Reshaping an antibody against an isopropylmalate isomerase large subunit

The target was the large subunit of isopropylmalate isomerase from Lentisphaera, possibly just one domain of it: MTINFNGKAMSFDSALSIAELLAYVEVDSQRMGIALCLNLEVLPKETWDNTLLSDQDRIDLVVAAPGG

The starting binder was an antibody Fv, made of a VH and a VL domain: VH: EVQLQQSGAELVKPGASVKLSCTASGFSLSDYKMHWVKQRPEQGLEWIGRIGLFMDSTKYDPKFQGKATITADTSSNSAYLQLSSLTSEDTAVYYCSRLSPRFVIDYWGQGTLVTVSA VL: DIQMTQSPSSLSASLGGKVTITCKASQDISNYLAWYQHKPGKGPRLLIHYASTLQPGIPSRFSGSGSGRDYSFSISNLEPEDIATYYCLQLYGLPTFGGGTKLEIK

This is the structural model for those sequences.
Amino acid sequence: MTINFNGKAMSFDSALSIAELLAYVEVDSQRMGIALCLNLEVLPKETWDNTLLSDQDRIDLVVAAPGG
Amino acid sequence: EVQLQQSGAELVKPGASVKLSCTASGFSLSDYKMHWVKQRPEQGLEWIGRIGLFMDSTKYDPKFQGKATITADTSSNSAYLQLSSLTSEDTAVYYCSRLSPRFVIDYWGQGTLVTVSA
Amino acid sequence: DIQMTQSPSSLSASLGGKVTITCKASQDISNYLAWYQHKPGKGPRLLIHYASTLQPGIPSRFSGSGSGRDYSFSISNLEPEDIATYYCLQLYGLPTFGGGTKLEIK
């Protein structure tokens, strides 16, 4: 399975959920000011545990800067 | 086919340094976390540390901080373990391994014996 | 750090028999536990991950169970190839291994 995470292609032997990807790349999914788009559409945080990634999915993660 | 091929055995003097290699095939090392593990003669397995190139991050067990340096090279698809200021306590077999996104170490190298002898 | 207490440190059993090895974690590790077989001259071999999930290609005579802090690993119908040292590994926190169990067949 190949995905694009913040513009970087990554290839894995197995399917992943959004939550699993975020844990593996060590993003704190409980952090305030974090938003995620799956294929250019905002994906609500409550769906991350149960959203499986498909081959060629595009994931864009945005973290708001503190004080900004 | 996923494989991790480690460099050959080393015989080294106390106080020297050594650099061990682990070459991956069947996957891109830049997409996975790579781990190093130590086994002293007649002892169990000890985790040394890991590198995740995709996140530009390296982490060590506190016991190996200052002893071990883990690096990697995407052009050769290889990870490295450098051990400094060698003593008899460093005589061991060293393994590299791969952590999958399912949080399991699923593939291991064959091990490299390092012998520190005066 | 999460400490793993593995028991027993050694076992002797007969061909065709069954053995059970346990690992106890110092805290809840939410099934982030794997079991490995290790033979001299080779890298460790993954047998079971996530406490009970058998790795593809591993014979079904190997099994794992447990939750929370308490985990067990069993080999049934022991064969000569099962002579090895077995380790648990937790991956909930910084990885730590159990002390290992050396299995001999008499």

Residues are numbered sequentially along each chain, not by an antibody convention, and binder residues carry their chain's name. No assay was involved: every structure and every outcome here came from computation.

The site ran from a target strand bearing Met10, Ser11 and Phe12, through a loop from Asp13 to Leu16, to a helix bearing Glu20, Ala23, Tyr24 and Val25, with Glu26 just beyond. It mixed hydrophobic side chains with acidic ones and exposed backbone. The starting design met it with the three VH loops, CDR-H1, CDR-H2 and CDR-H3, while VL made no steady contact. Each mutant was built on the running best and compared with it.

Mutant 1 was VH Arg102His, in CDR-H3, where the arginine had formed a salt bridge with the target's Glu20. It scored above the starting design and became the running best. The histidine hydrogen-bonded to Glu20, Ser14 and the backbone of Ala15 on the target, while VH Lys33 and VH Met55 gained contact with the target's Glu26 and Val25, respectively. A compact ring that can both donate and accept hydrogen bonds probably suited this junction of loop and helix better than a long, flexible cation.

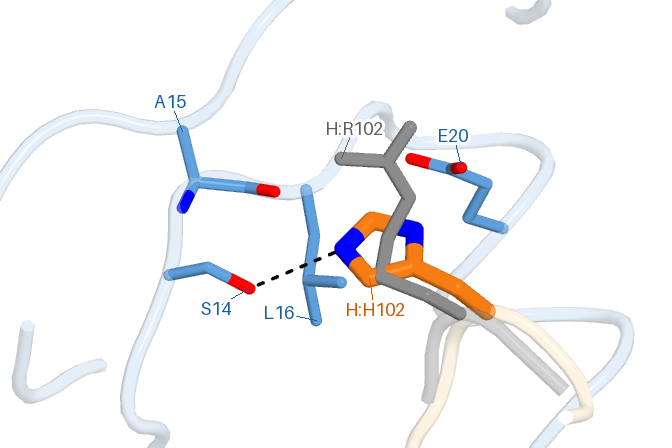
VH Arg102His beside the target's Ser14, Ala15, Leu16 and Glu20, with the old side chain in gray, the new one in orange and target residues in blue. Each close-up shows one of several predicted models, with close polar atoms joined by dashes; the text follows the consensus of the predictions, so the two can differ.

Mutant 2 carried VH Asp31Ser, in CDR-H1. The aspartate had rested against the target's Met10 and hydrogen-bonded to the backbone of Ser11. The modelled interaction got stronger, and the substitution was kept. Serine preserved both contacts and also nestled against Ser11, and its neighbor VH Tyr32 gained a hydrogen bond to the side chain of the target's Asp13. The smaller residue may have let the loop sit closer to the strand.

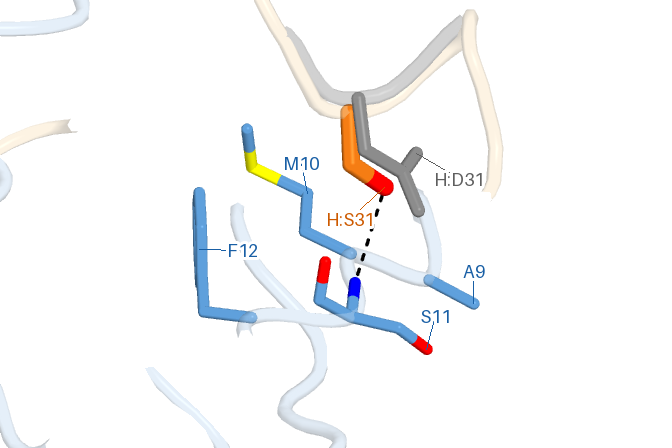
VH Asp31Ser with the target's Ala9, Met10, Ser11 and Phe12.

Mutant 3 introduced VH Gly52Leu in CDR-H2, at a position that had made no steady contact with the target. It outperformed the running best in silico and replaced it. Leucine reached the target's Val25, and VH Phe54 shifted from the target's Tyr24 and Val25 toward Phe5 and Lys8. VH His102 also picked up the target's Leu16. The added hydrophobic bulk plausibly filled a gap and redirected the loop toward the strand.

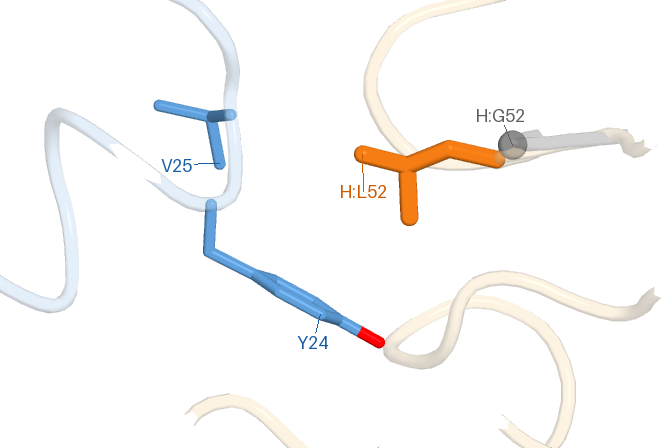
VH Gly52Leu with the target's Tyr24 and Val25.

Mutant 4 was VH Ser100Asn, in CDR-H3, where serine had only grazed the target's Tyr24. It scored level with the running best and was not kept. Asparagine was just as peripheral, and although VH Leu99 lost its packing against Tyr24, the position seemed to accept either small polar residue.

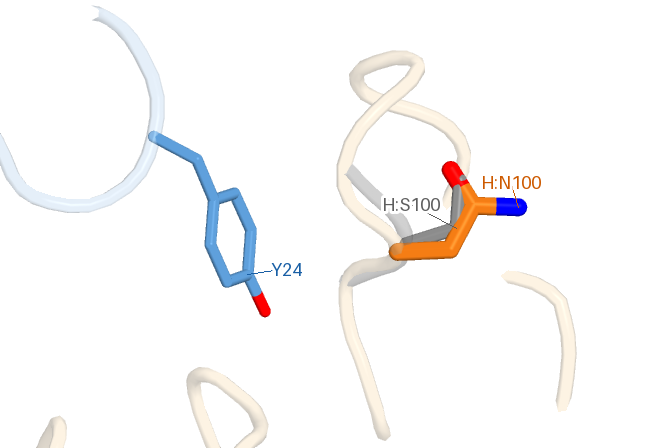
VH Ser100Asn with the target's Tyr24.

Mutant 5 combined VH Ser28Thr + Phe54Trp + Ser100Asn + Val104Ile. VH Phe54 had lain against the target's Phe5, Lys8 and Met10. VH Ser28 and VH Ser100 had only brushed the target's Ser11 and Tyr24, respectively, and VH Val104 had no steady contact. The set was predicted to stabilize the complex, and all four substitutions were carried forward. Tryptophan held the phenylalanine's contacts, added the target's Val25, and hydrogen-bonded to the backbone of Ala9, while its own backbone bonded to Lys8. The other three stayed at or beyond the margin. A broad indole with a hydrogen-bond donor is a plausible source of the gain, but the substitutions arrived together and none can take sole credit.

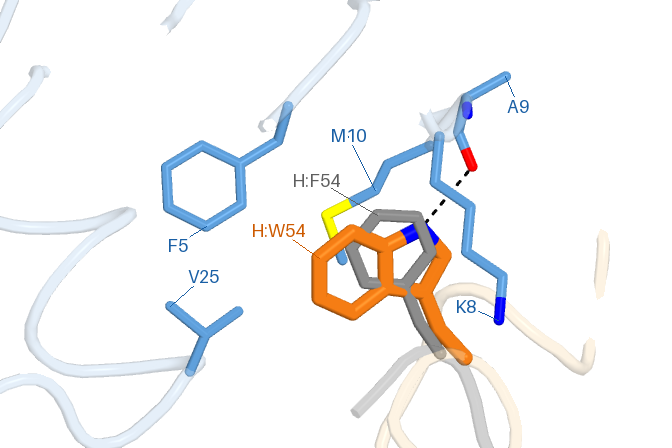
VH Phe54Trp with the target's Phe5, Lys8, Ala9, Met10 and Val25.

Mutant 6 was VH Ser31Asn. The serine had fitted against the target's Met10 and Ser11 and bonded to the Ser11 backbone. By the model, this mutant was far less likely to bind. Asparagine kept the hydrogen bond and the Met10 contact but lost the close fit to Ser11, and VH Trp54 came off the target's Val25. Since aspartate had also trailed serine, size seemed a better explanation than charge.

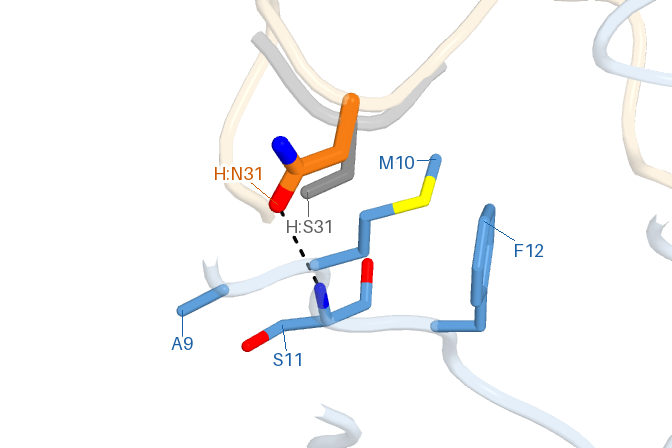
VH Ser31Asn with the target's Ala9, Met10, Ser11 and Phe12.

Mutant 7 made the substitution VH Pro101Ala in CDR-H3, where proline had sat among the target's Phe12, Leu16 and Tyr24. It scored far below the running best. Alanine touched the same residues, so the contacts at this position did not explain the drop. Elsewhere, VH His102 lost its bond to the target's Glu20, and VH Trp54 lost Val25. Proline's ring may both fill the hydrophobic patch more fully and hold the loop in shape.

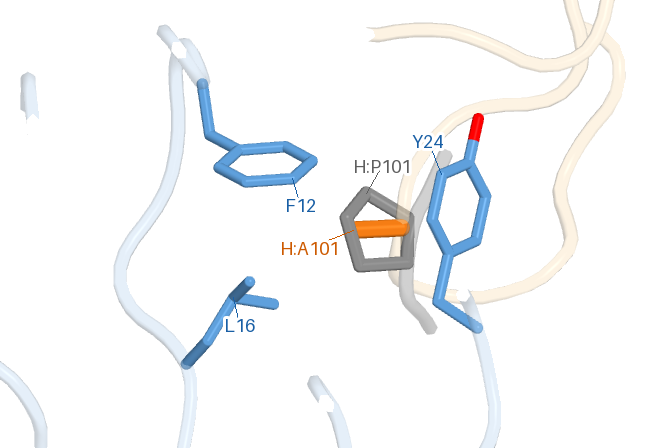
VH Pro101Ala with the target's Phe12, Leu16 and Tyr24.

Mutant 8 was VH His102Asn. The histidine had hydrogen-bonded to the target's Ser14, Glu20 and Ala15 backbone, and leaned on Leu16. The modelled interaction got much weaker. Asparagine made only glancing contact with Ser14 and Glu20. Polarity alone was evidently not enough: the amide probably lacked the reach and flat surface with which histidine spanned these partners.

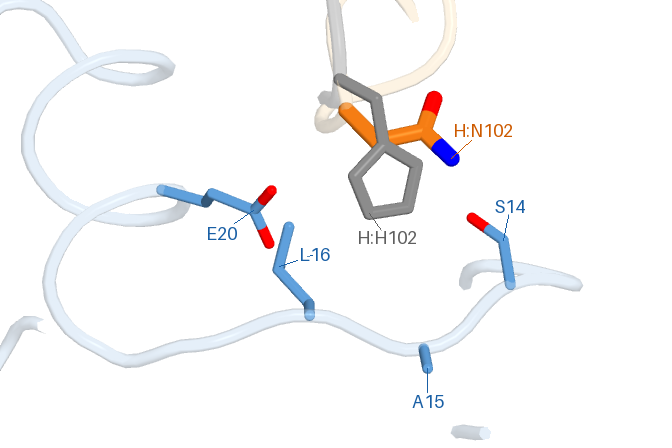
VH His102Asn with the target's Ser14, Ala15, Leu16 and Glu20.

Mutant 9 combined VH Trp54Leu + Ser57His + Arg98Asp + Pro101Leu. The tryptophan had gripped the target's strand and Val25, and the serine had skimmed Glu26. The arginine had formed a salt bridge with the target's Asp13, and the proline had occupied the patch around Phe12. This mutant underperformed badly in silico, and the model could not place it reliably on the target. An aspartate facing Asp13 could be repulsive, and two well-packed rings were gone, but the damage could not be assigned to any one substitution.

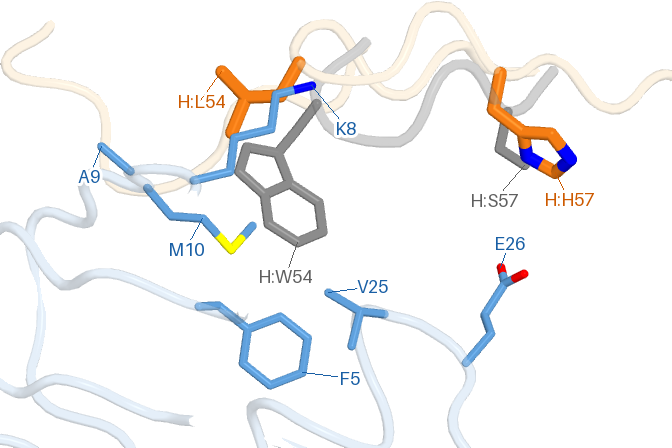
VH Trp54Leu + Ser57His, laid onto the running best's pose, with the target's Phe5, Lys8, Ala9, Met10, Val25 and Glu26.

Mutant 10 carried VH Ser31Trp, replacing the serine that lay along the target's Met10 and Ser11. It was predicted to destabilize the complex severely. The new tryptophan touched the target's Ala9, Met10 and Ser11 and bonded to the Ala9 backbone, but VH Trp54 lost its hydrogen bonds to Lys8 and Ala9. VH Asp106 also ended up near the target's like-charged Asp13. The bulky newcomer appeared to win its contacts by competing with VH Trp54 for the same stretch of strand.

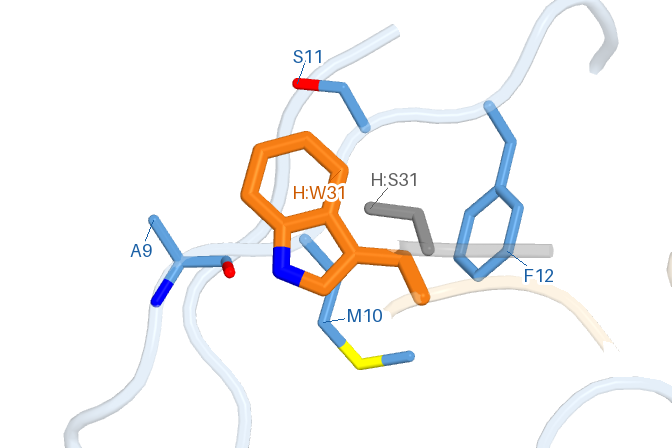
VH Ser31Trp with the target's Ala9, Met10, Ser11 and Phe12.

Mutant 11 was VH Tyr32Ile, in CDR-H1. The tyrosine had pressed against the target's Phe12 and hydrogen-bonded to both the backbone and side chain of Asp13. The result scored far below the running best. Isoleucine still touched Phe12 but had no hydroxyl to offer Asp13, and VH Ser31 lost its packing against the target's Ser11. The position seemed to need a polar tip as well as a hydrophobic body.

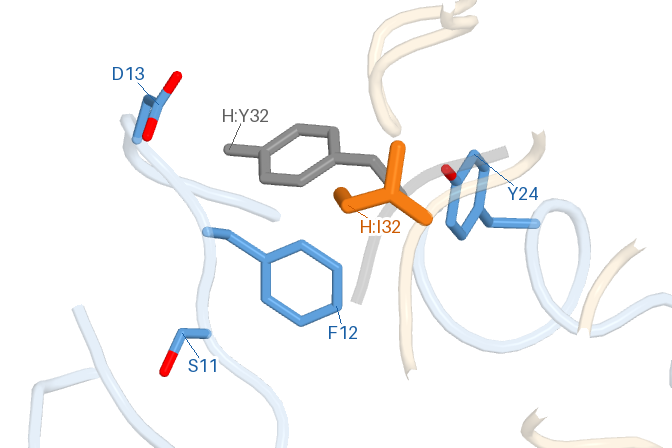
VH Tyr32Ile with the target's Ser11, Phe12, Asp13 and Tyr24.

Mutant 12 introduced VH Trp54His. The tryptophan had covered the target's Phe5, Lys8, Met10 and Val25, with hydrogen bonds to Lys8 and Ala9. The mutant was less likely to bind, by the model. Histidine retained the Ala9 bond and contact with Lys8 and Met10, but lost Phe5, Val25 and the bond to Lys8. VH Met55 and VH Leu52 took up Phe5 and Val25, respectively, without making up the difference. The ring's breadth probably mattered alongside its ability to donate a hydrogen bond.

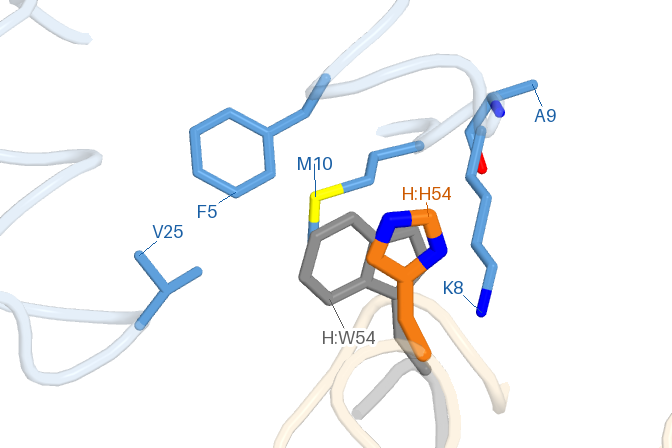
VH Trp54His with the target's Phe5, Lys8, Ala9, Met10 and Val25.

Mutant 13 combined VH Ser31Tyr + Lys33Asn + Arg98Phe + His102Tyr. The serine had lain along the target's Met10 and Ser11, and the lysine had held Tyr24 and formed a salt bridge with Glu26. The arginine had paired with the target's Asp13, and the histidine had linked Ser14, Ala15, Leu16 and Glu20. The modelled interaction became far weaker, with no dependable binding arrangement. Removing positive charges opposite an acidic surface and crowding VH position 31 were both plausible causes, though they could not be separated.

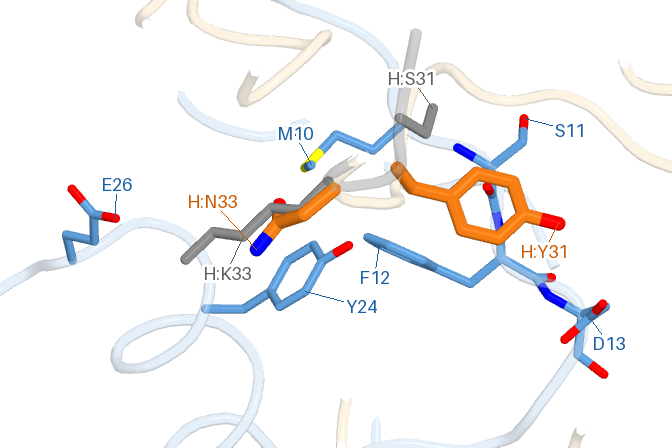
VH Ser31Tyr + Lys33Asn, laid onto the running best's pose, with the target's Met10, Ser11, Phe12, Asp13, Tyr24 and Glu26.

Mutant 14 was VH Leu52Phe. In the running best, the leucine now made only light contact with the target's Tyr24. The two designs performed about equally in silico, so leucine stayed. Phenylalanine settled against the target's Tyr24 and Val25, and VH Ser31 gained a backbone hydrogen bond to Tyr24 while VH Leu99 lost one. The gains and losses may have cancelled, suggesting room for either hydrophobic residue.

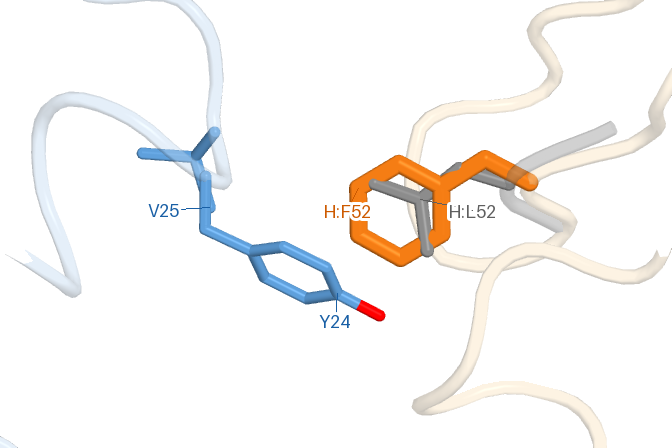
VH Leu52Phe with the target's Tyr24 and Val25.

Mutant 15 was the reversion VH Asn100Ser, at a residue that just skirted the target's Tyr24. The predicted stability of the complex was essentially unchanged, and asparagine remained. Serine made the same faint contact. Together with mutant 4, this suggested that VH Ser100Asn had been a passenger in mutant 5.

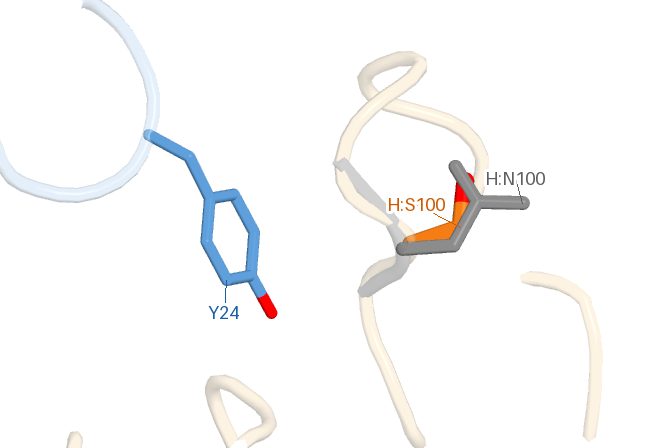
VH Asn100Ser with the target's Tyr24.

Mutant 16 carried VH Ser31Leu, replacing the serine that touched the target's Met10 and bonded to the Ser11 backbone. It was much less likely to bind, by the model, which found no reliable placement for it. There were thus no new contacts to inspect, but the outcome agreed with the idea that larger side chains, polar or not, fit poorly against this strand.

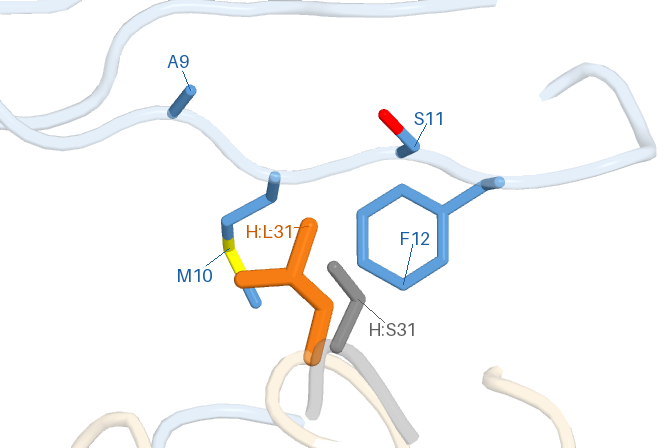
VH Ser31Leu, laid onto the running best's pose, with the target's Ala9, Met10, Ser11 and Phe12.

The best design overall was mutant 5, which scored far above the start and had a confidently predicted interface. It carried VH Ser28Thr + Asp31Ser + Gly52Leu + Phe54Trp + Ser100Asn + Arg102His + Val104Ile, with VL unchanged.

Its sequence was: VH: EVQLQQSGAELVKPGASVKLSCTASGFTLSSYKMHWVKQRPEQGLEWIGRILLWMDSTKYDPKFQGKATITADTSSNSAYLQLSSLTSEDTAVYYCSRLNPHFIIDYWGQGTLVTVSA VL: DIQMTQSPSSLSASLGGKVTITCKASQDISNYLAWYQHKPGKGPRLLIHYASTLQPGIPSRFSGSGSGRDYSFSISNLEPEDIATYYCLQLYGLPTFGGGTKLEIK

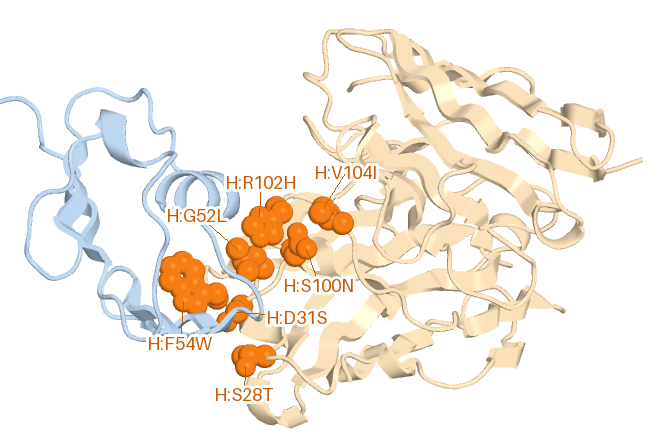
The whole final complex, with the target in pale blue, the binder in pale orange and the side chains that differ from the start as orange spheres.

Along the target's strand, the predictions favored a small serine at VH 31 and a broad aromatic at VH 54, where tryptophan covered the target's Phe5, Met10 and Val25 while bonding to exposed backbone. They favored tyrosine at VH 32 for the target's Phe12 and Asp13, proline at VH 101 for the patch of Phe12, Leu16 and Tyr24, and histidine at VH 102 between Ser14 and Glu20. At VH 52, leucine did better than glycine and phenylalanine served about as well, while VH 100 took serine or asparagine.

The best model also met the target's acids with positive charges: VH Arg98 paired with Asp13, and VH Lys33, Arg50 and Lys59 with Glu26. None of these was changed alone, so their individual worth remained uncertain. The predictions argued against enlarging VH 31, removing the hydroxyl-bearing ring at VH 32, or putting smaller residues at VH 54, 101 or 102, even when the replacement kept some of the same contacts.